# Mutating a nanobody against a cupin domain

The target was an (S)-ureidoglycine aminohydrolase cupin domain-containing protein, and the binder was a 125-residue nanobody. All structures and binding outcomes described here came from computational prediction, not from experiment.

Target sequence: MVKFDKKKPTQEELTKLGVKEWGTWTKEVSEFPWEYDSKETFYVLEGEAEIASEGETISFGPGDLVTCYSGLKCTWNVKKPIKKHYRFGD

Starting nanobody: DVQLVESGGGSVQAGGSLRLSCAASGKTDSIIIMGWFRQAPGKEREGVAAGLRGGTKTYYADSVKGRFTVSLDNAENTVYLQMNSLKPEDTALYYCAAMEVRTFGRLKPEKYDYWGQGTQVTVSS

The predicted pose of the binder on its target:
């Protein structure tokens, strides 16, 4: 079962998704637990972070489009102050 | 810093309705969940309802489910609580609160980072 994934989207994909209309979230260097009871899709504008779950880790930075699926229990580790556009739900 | 300002409290007879509003200002980009709590005299503060920013997910205490509706206006950084079919036991000081990092306990007050001053709701029988 896929828990999270990452890709480098095209500008056309970002436009179709409406990423610029999504909310914005920022976080300082920190480490914290997180549980997803709804899917999140986010596009990283600045910074660097990792998400770790059950021995699997993904790292992401500017230009990455990341999806975290409902049911994911993880730890976020913000390595550089991050800024992202984000949306919960389908 | 984040500032939260509630409005819309007041007095109403049992069976009536009120709509609470809470406007967030300051560094709101870190907020992921906004919610409502209440505290009656001599009781502990309890979670009422909460909503996830950037989505439609909502959470309710059993005692208010079906009567209260929480909603968020992300463009205005505002959370609302529509309270219908009010009962005398709903009388309390209602607080708006916000959480930066989503962890567990969406209705647990110890998980919330920012709090408003509260707005009084009084329901007479």
């Amino acid at each position: 079962m896929v828990k999270f994934d990452k890709k480098k989207p095209t500008q056309e994909e970002l436009t179709k998704l409406g990423v610029k209309e999504w909310g914005t979230w920022t976080k300082e260097v920190s480490e914290f637990p997180w549980e997803y009871d709804s899917k999140e899709t986010f596009y990283v504008l600045e910074g660097e972070a990792e998400i770790a779950s059950e021995g699997e880790t993904i790292s992401f930075g500017p230009g990455d489009l990341v999806t975290c699926y409902s049911g994911l229990k993880c730890t976020w580790n913000v390595k550089k102050p991050i800024k992202k556009h984000y949306r919960f739900g389908d | 810093d984040v500032q939260l300002v509630e409005s819309g409290g007041g007095s109403v007879q049992a069976g009536g309705s009120l709509r609470l509003s809470c406007a967030a200002s300051g560094k709101t980009d870190s907020i992921i969940i906004m919610g409502w709590f209440r505290q009656a005299p001599g009781k502990e503060r309890e979670g009422v309802a909460a909503g996830l920013r950037g989505g439609t997910k909502t959470y309710y205490a059993d005692s208010v489910k079906g009567r209260f509706t929480v909603s968020l206006d992300n463009a205005e950084n505002t959370v609302y609580l529509q309270m219908n079919s009010l009962k005398p036991e709903d009388t309390a000081l209602y607080y708006c609160a916000a959480m930066e990092v989503r962890t567990f306990g969406r209705l647990k007050p110890e998980k919330y980072d920012y709090w408003g001053q509260g707005t009084q709701v009084t329901v007479s029988s």

Residues are numbered sequentially along each chain, not by an antibody scheme. Mutations always refer to the binder.

The starting design used all three CDR loops. In CDR1, D29 and S30 hydrogen-bonded to target T26 and W25, while I32 lay against target W34, Y86 and F88. In CDR2, L52 and G54 met target F88, and K57 and Y59 reached target D37. CDR3 ran past the target's W25, K27 and F32 to E35, with binder R102 and R106 forming salt bridges to target D37.

A script chose the mutations. Each round was built on and compared with the best design so far, called the reference.

## Round 1: E100→M

E100, in CDR3, formed a salt bridge with target K27 and a backbone hydrogen bond to target W25. With methionine there, the nanobody was predicted to bind worse, and the starting design remained the reference.

The variant could not be placed reliably on the target. Methionine is about as long as glutamate but uncharged, so losing the pairing with the lysine was a plausible cause.

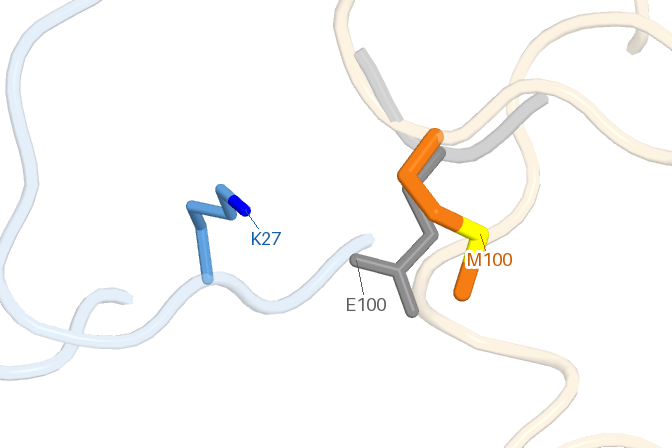
E100→M near target K27, with the old side chain in gray, the new one in orange and target residues in blue. These views use one predicted model apiece and draw its polar contacts as dashes; the text follows the consensus of the predictions, so the two can differ.

## Round 2: F104→N + R106→A

In CDR3, F104 rested against target E35, and R106 paired with target D37. The modelled interaction got much stronger, and this double mutant became the reference.

N104 still lay against target E35, while A106 made no lasting contact. A small polar amide may be a better neighbor for a carboxylate than a phenyl ring is, although this round alone could not divide the credit.

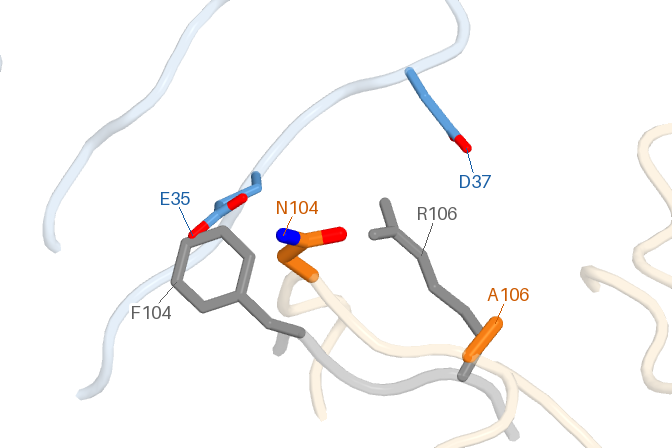
F104→N + R106→A, shown with target E35 and D37.

## Round 3: I32→L + N104→F

I32, in CDR1, now sat among target W25, W34, Y86 and F88, and N104 touched target E35. The pair was predicted to be very harmful and was not kept.

L32 reached the same aromatic residues, and F104 touched target E35 and D37. Binder R102 gained contact with target F88 but lost its backbone hydrogen bond to target E35. Binder D29 and T103 also stopped resting against target T26 and P33, respectively. Either leucine's different branching or the returning ring could have disturbed the fit.

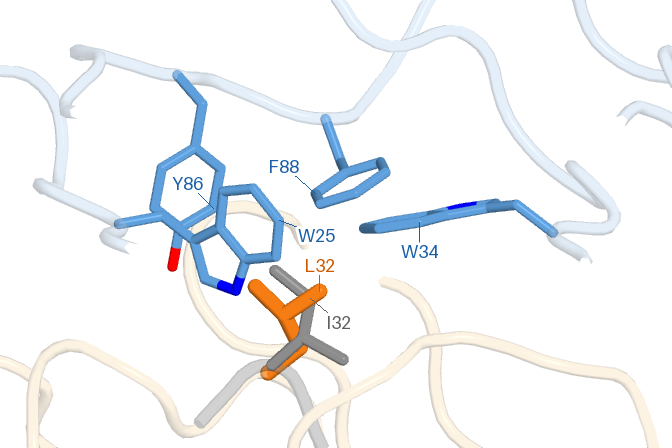
I32→L among target W25, W34, Y86 and F88.

## Round 4: N104→F

This time N104, the neighbor of target E35, was changed alone. Phenylalanine was predicted to weaken binding greatly, so the reference kept its asparagine.

The ring only grazed target E35. This isolated the value of N104, probably as a polar partner at an acidic spot. It also meant that round 3 could be explained without blaming L32.

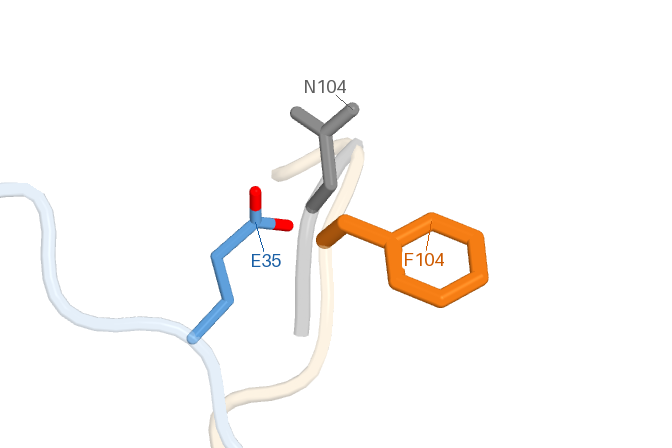
N104→F beside target E35.

## Round 5: K27→G + Y59→N

The binder's K27, in CDR1, formed a salt bridge with target E28. Y59, in CDR2, leaned on target D37 and hydrogen-bonded to it. The variant was predicted to bind far worse and was set aside.

Neither new residue held a contact with the target. Binder K57 settled against target D37, but hydrogen bonds from binder D29 to target T26 and from binder E100 to target W25 disappeared. Glycine has no side chain to offer, and asparagine was probably too short to stand in for tyrosine. Their separate costs were unknown.

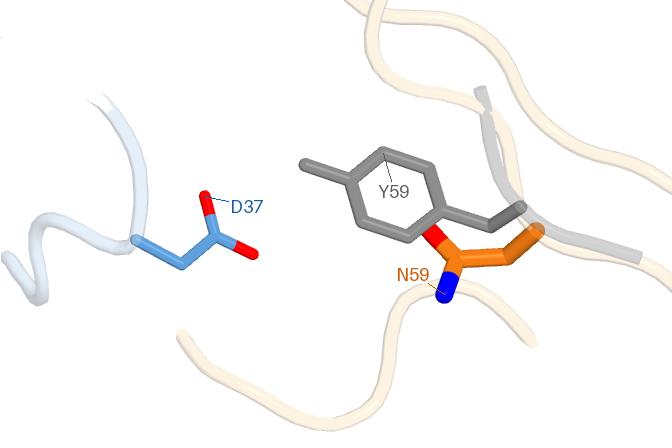
Y59→N near target D37.

## Round 6: G54→R + E100→Q

G54, in CDR2, made a backbone-to-backbone hydrogen bond with target F88, and E100 paired with target K27. Together the mutations were predicted to be strongly deleterious, leaving the reference unchanged.

R54 kept the backbone bond and added contacts with target G23 and Y86. Q100 kept its backbone bond to target W25 but lost the salt bridge. Binder K57 touched target D37, while binder D29 lost contacts with target T26. As in round 1, removing the charge at position 100 may have mattered, though the bulky arginine could also have contributed.

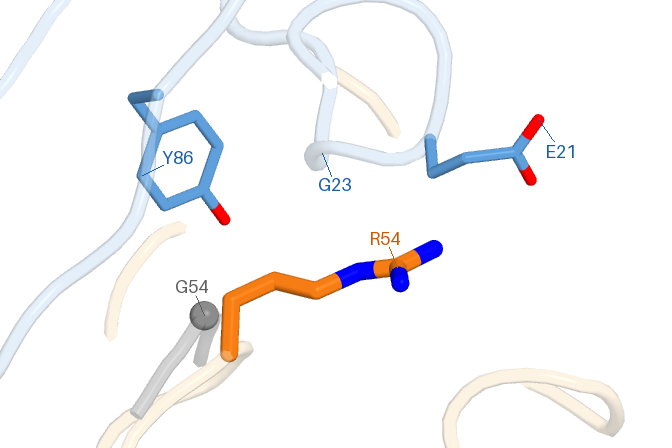
G54→R with target E21, G23 and Y86.

## Round 7: L52→T + K57→R

In CDR2, L52 lay against target F88, whereas K57 only brushed target D37. The modelled interaction got much weaker, and neither mutation was carried forward.

The prediction gave no dependable binding geometry. Arginine preserved the charge at position 57, so the smaller, more polar threonine beside an aromatic ring was the likelier suspect, but it was not tested alone.

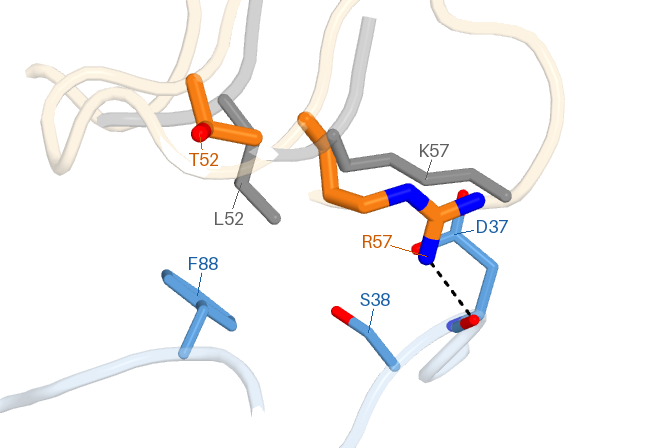
L52→T + K57→R, shown with target D37, S38 and F88.

## Round 8: R53→W

R53, in CDR2, had only marginal contact with target Y86 and F88. Tryptophan was predicted to be very harmful, and the arginine stayed.

W53 engaged those rings no more closely, and binder V101 lost its contact with target W34. The rigid indole may have shifted the binder, but the contacts did not fully explain so large an effect.

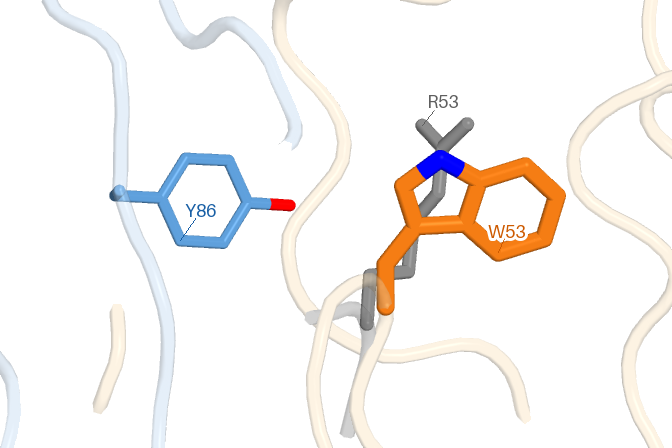
R53→W near target Y86.

## Round 9: L52→V

L52, which rested on target F88, was shortened to another hydrophobic residue. This was predicted to weaken binding, so leucine was retained.

V52 still touched target F88. Binder R53 gained a backbone hydrogen bond to target Y86, and binder R102 gained a hydrogen bond to target S38 and contact with target F88. More contacts thus did not mean a better design. Leucine's longer reach may simply have fitted the ring better.

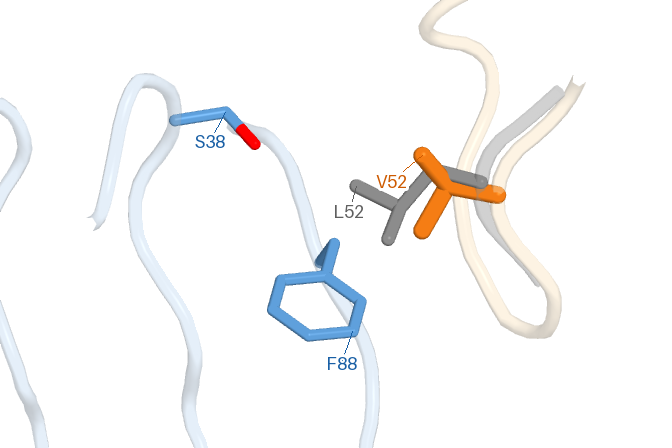
L52→V with target S38 and F88.

## Round 10: I31→S + G55→S

Both positions were peripheral: I31, in CDR1, skimmed target W25 and Y86, and G55, in CDR2, skimmed target F88. The double mutant was predicted to bind far worse and was discarded.

No trustworthy pose emerged, and such light contacts did not explain the result. These residues may have helped shape their loops, isoleucine through hydrophobic packing and glycine through backbone freedom.

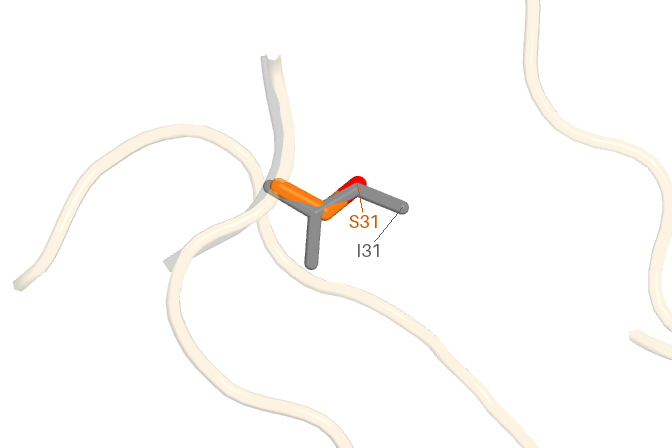
I31→S, with no target residue close enough to be drawn.

## Round 11: R102→N

R102, in CDR3, lay against target W34, paired backbones with target E35 and formed a salt bridge with target D37. Asparagine was predicted to be beneficial, and the variant became the reference.

N102 preserved the contacts with target W34 and E35 and replaced the salt bridge with a hydrogen bond to target D37. Binder D29 also gained a backbone hydrogen bond to target T26. A compact amide may have done much the same job without the cost of ordering a long, flexible side chain.

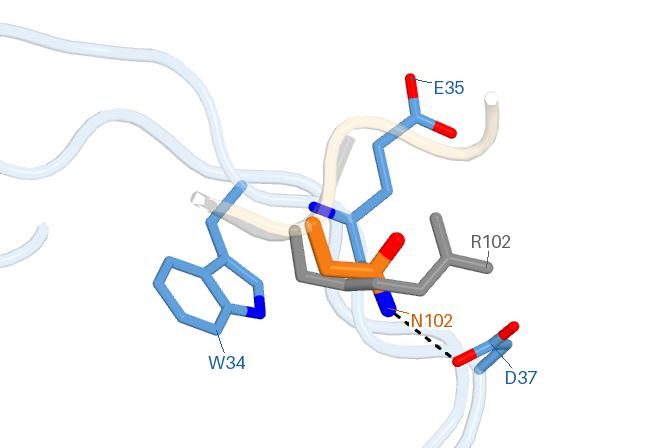
R102→N with target W34, E35 and D37.

## Round 12: S30→N + L52→P

S30, in CDR1, by now had only faint contact with target W25 and T26, while L52 still lay against target F88. These mutations were predicted to weaken binding sharply and were dropped.

N30 hydrogen-bonded to target W25 and T26, and P52 still touched target F88. CDR2 gained backbone bonds to target Y86 and F88, while binder D29 lost a hydrogen bond to target T26. The many new bonds made the outcome hard to read from contacts. Proline may have strained CDR2 or, like the other replacements at position 52, lacked leucine's reach.

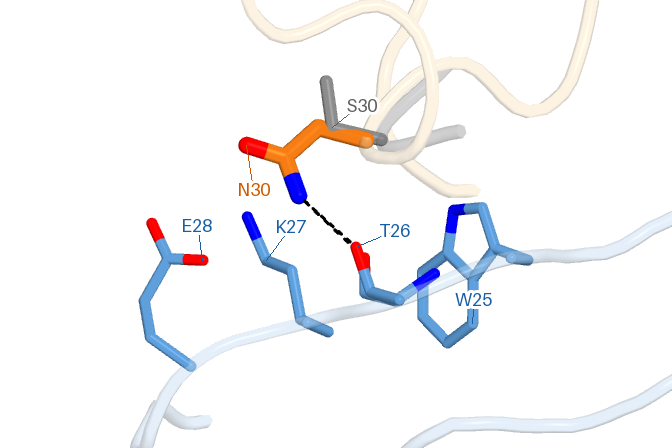
S30→N beside target W25, T26, K27 and E28.

## Round 13: G54→N

G54 held target F88 through a backbone hydrogen bond. With asparagine in its place, the modelled interaction got far weaker, and the reference stood.

The binder's placement became uncertain. Together with round 6, this suggested that any side chain might be unwelcome here, perhaps because the close backbone approach favors a conformation easiest for glycine.

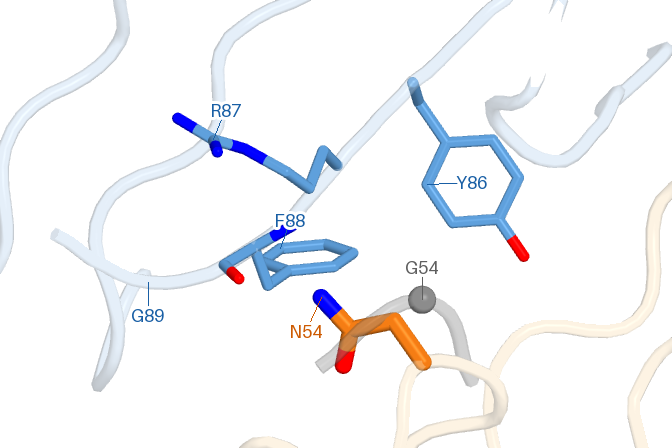
G54→N laid onto the earlier design's pose, with target Y86, R87, F88 and G89.

## Round 14: G55→S

G55, at the fringe of target F88, was now mutated by itself. Serine was predicted to be deleterious, so glycine stayed.

S55 made fuller contact with target F88, which did not explain the loss. Reduced freedom in the CDR2 backbone was one possible cause. Serine may therefore have contributed to the round 10 result too.

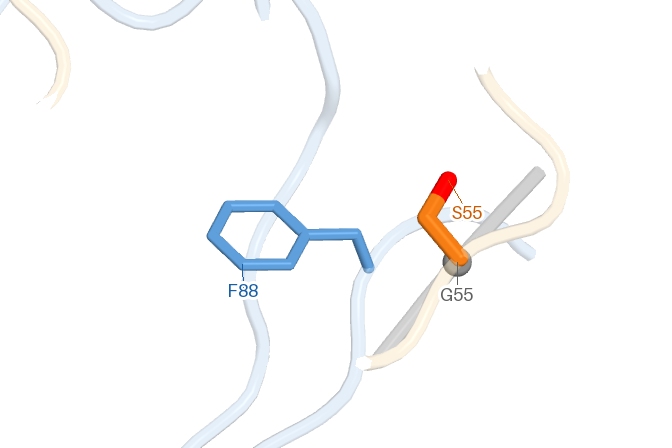
G55→S next to target F88.

## Round 15: V101→I + A106→R

In CDR3, V101 rested on target F32 and W34, and A106 had no stable partner. The variant was predicted to bind better and became the reference.

I101 extended its contacts to target P33, which binder T103 no longer touched. R106 regained its salt bridge with target D37 and hydrogen-bonded to the backbone of target E35. Both fuller hydrophobic packing and the restored charge pair were plausible benefits, but neither was isolated.

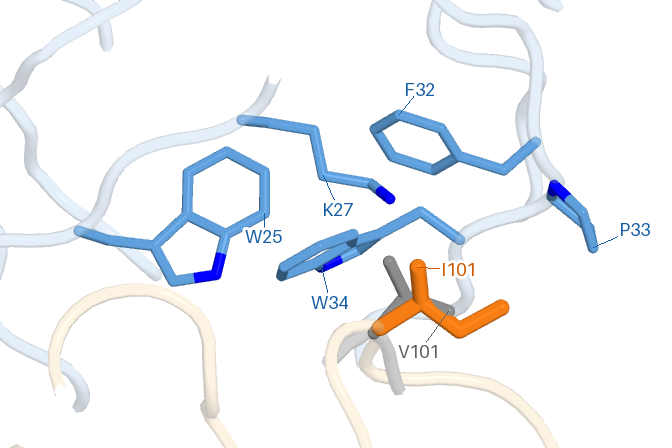
V101→I with target W25, K27, F32, P33 and W34.

## Round 16: R53→H + R106→W

R53 lay at the edge of target Y86 and F88, while R106 bound target D37 and the backbone of target E35. The combination was predicted to be highly deleterious and was not adopted.

No reliable complex was obtained. Tryptophan could not supply the salt bridge and brought bulk to an acidic site. Histidine might also have been responsible, since another ring at position 53 had fared badly in round 8.

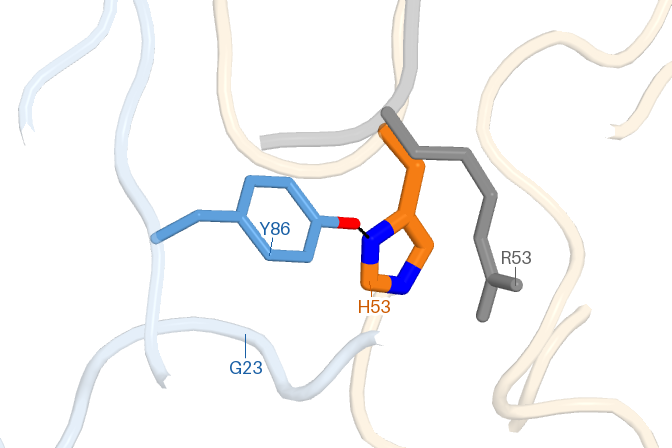
R53→H near target G23 and Y86.

## The best design

The round 15 design was best overall and was predicted to bind far better than the start, with a confidently modelled interface. Its net changes, V101→I + R102→N + F104→N, all lay in CDR3, and R106 had been removed and later restored. In this model, N104 hydrogen-bonded to target E35, while N102 no longer showed its bond to target D37.

Final nanobody: DVQLVESGGGSVQAGGSLRLSCAASGKTDSIIIMGWFRQAPGKEREGVAAGLRGGTKTYYADSVKGRFTVSLDNAENTVYLQMNSLKPEDTALYYCAAMEINTNGRLKPEKYDYWGQGTQVTVSS

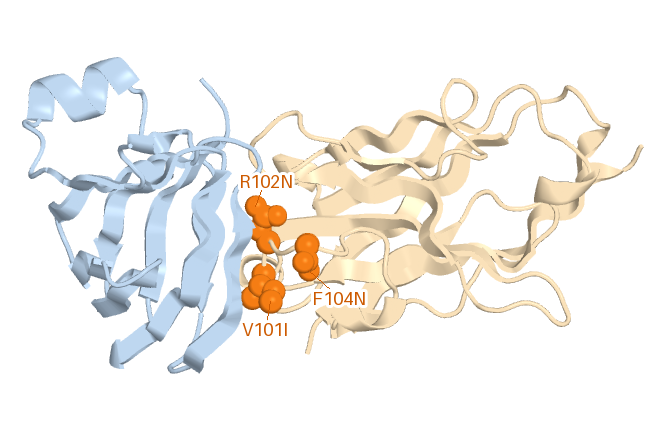
The whole final complex, with the target in pale blue, the binder in pale orange and side chains that differ from the start as orange spheres.

## What this target wants from a binder

The predictions favored hydrophobic side chains against the target's aromatic surface: binder I32 among target W25, W34, Y86 and F88, binder L52 on target F88, and binder I101 across target F32, P33 and W34. The preference for leucine at position 52 was the most directly tested of these.

Around the acidic target E35 and D37, they favored compact amides at binder positions 102 and 104, accompanied by Y59 and R106. At the target's T26 to E28 stretch, the best design kept binder D29 bonded to target T26, binder E100 paired with target K27, and binder K27 paired with target E28.

The predictions argued against phenylalanine at binder position 104, rings at 53, shorter residues at 52, loss of the negative charge at 100, and replacing the glycines at 54 and 55. They favored preserving the shape of CDR2 and matching CDR3 to the local chemistry over simply adding contacts.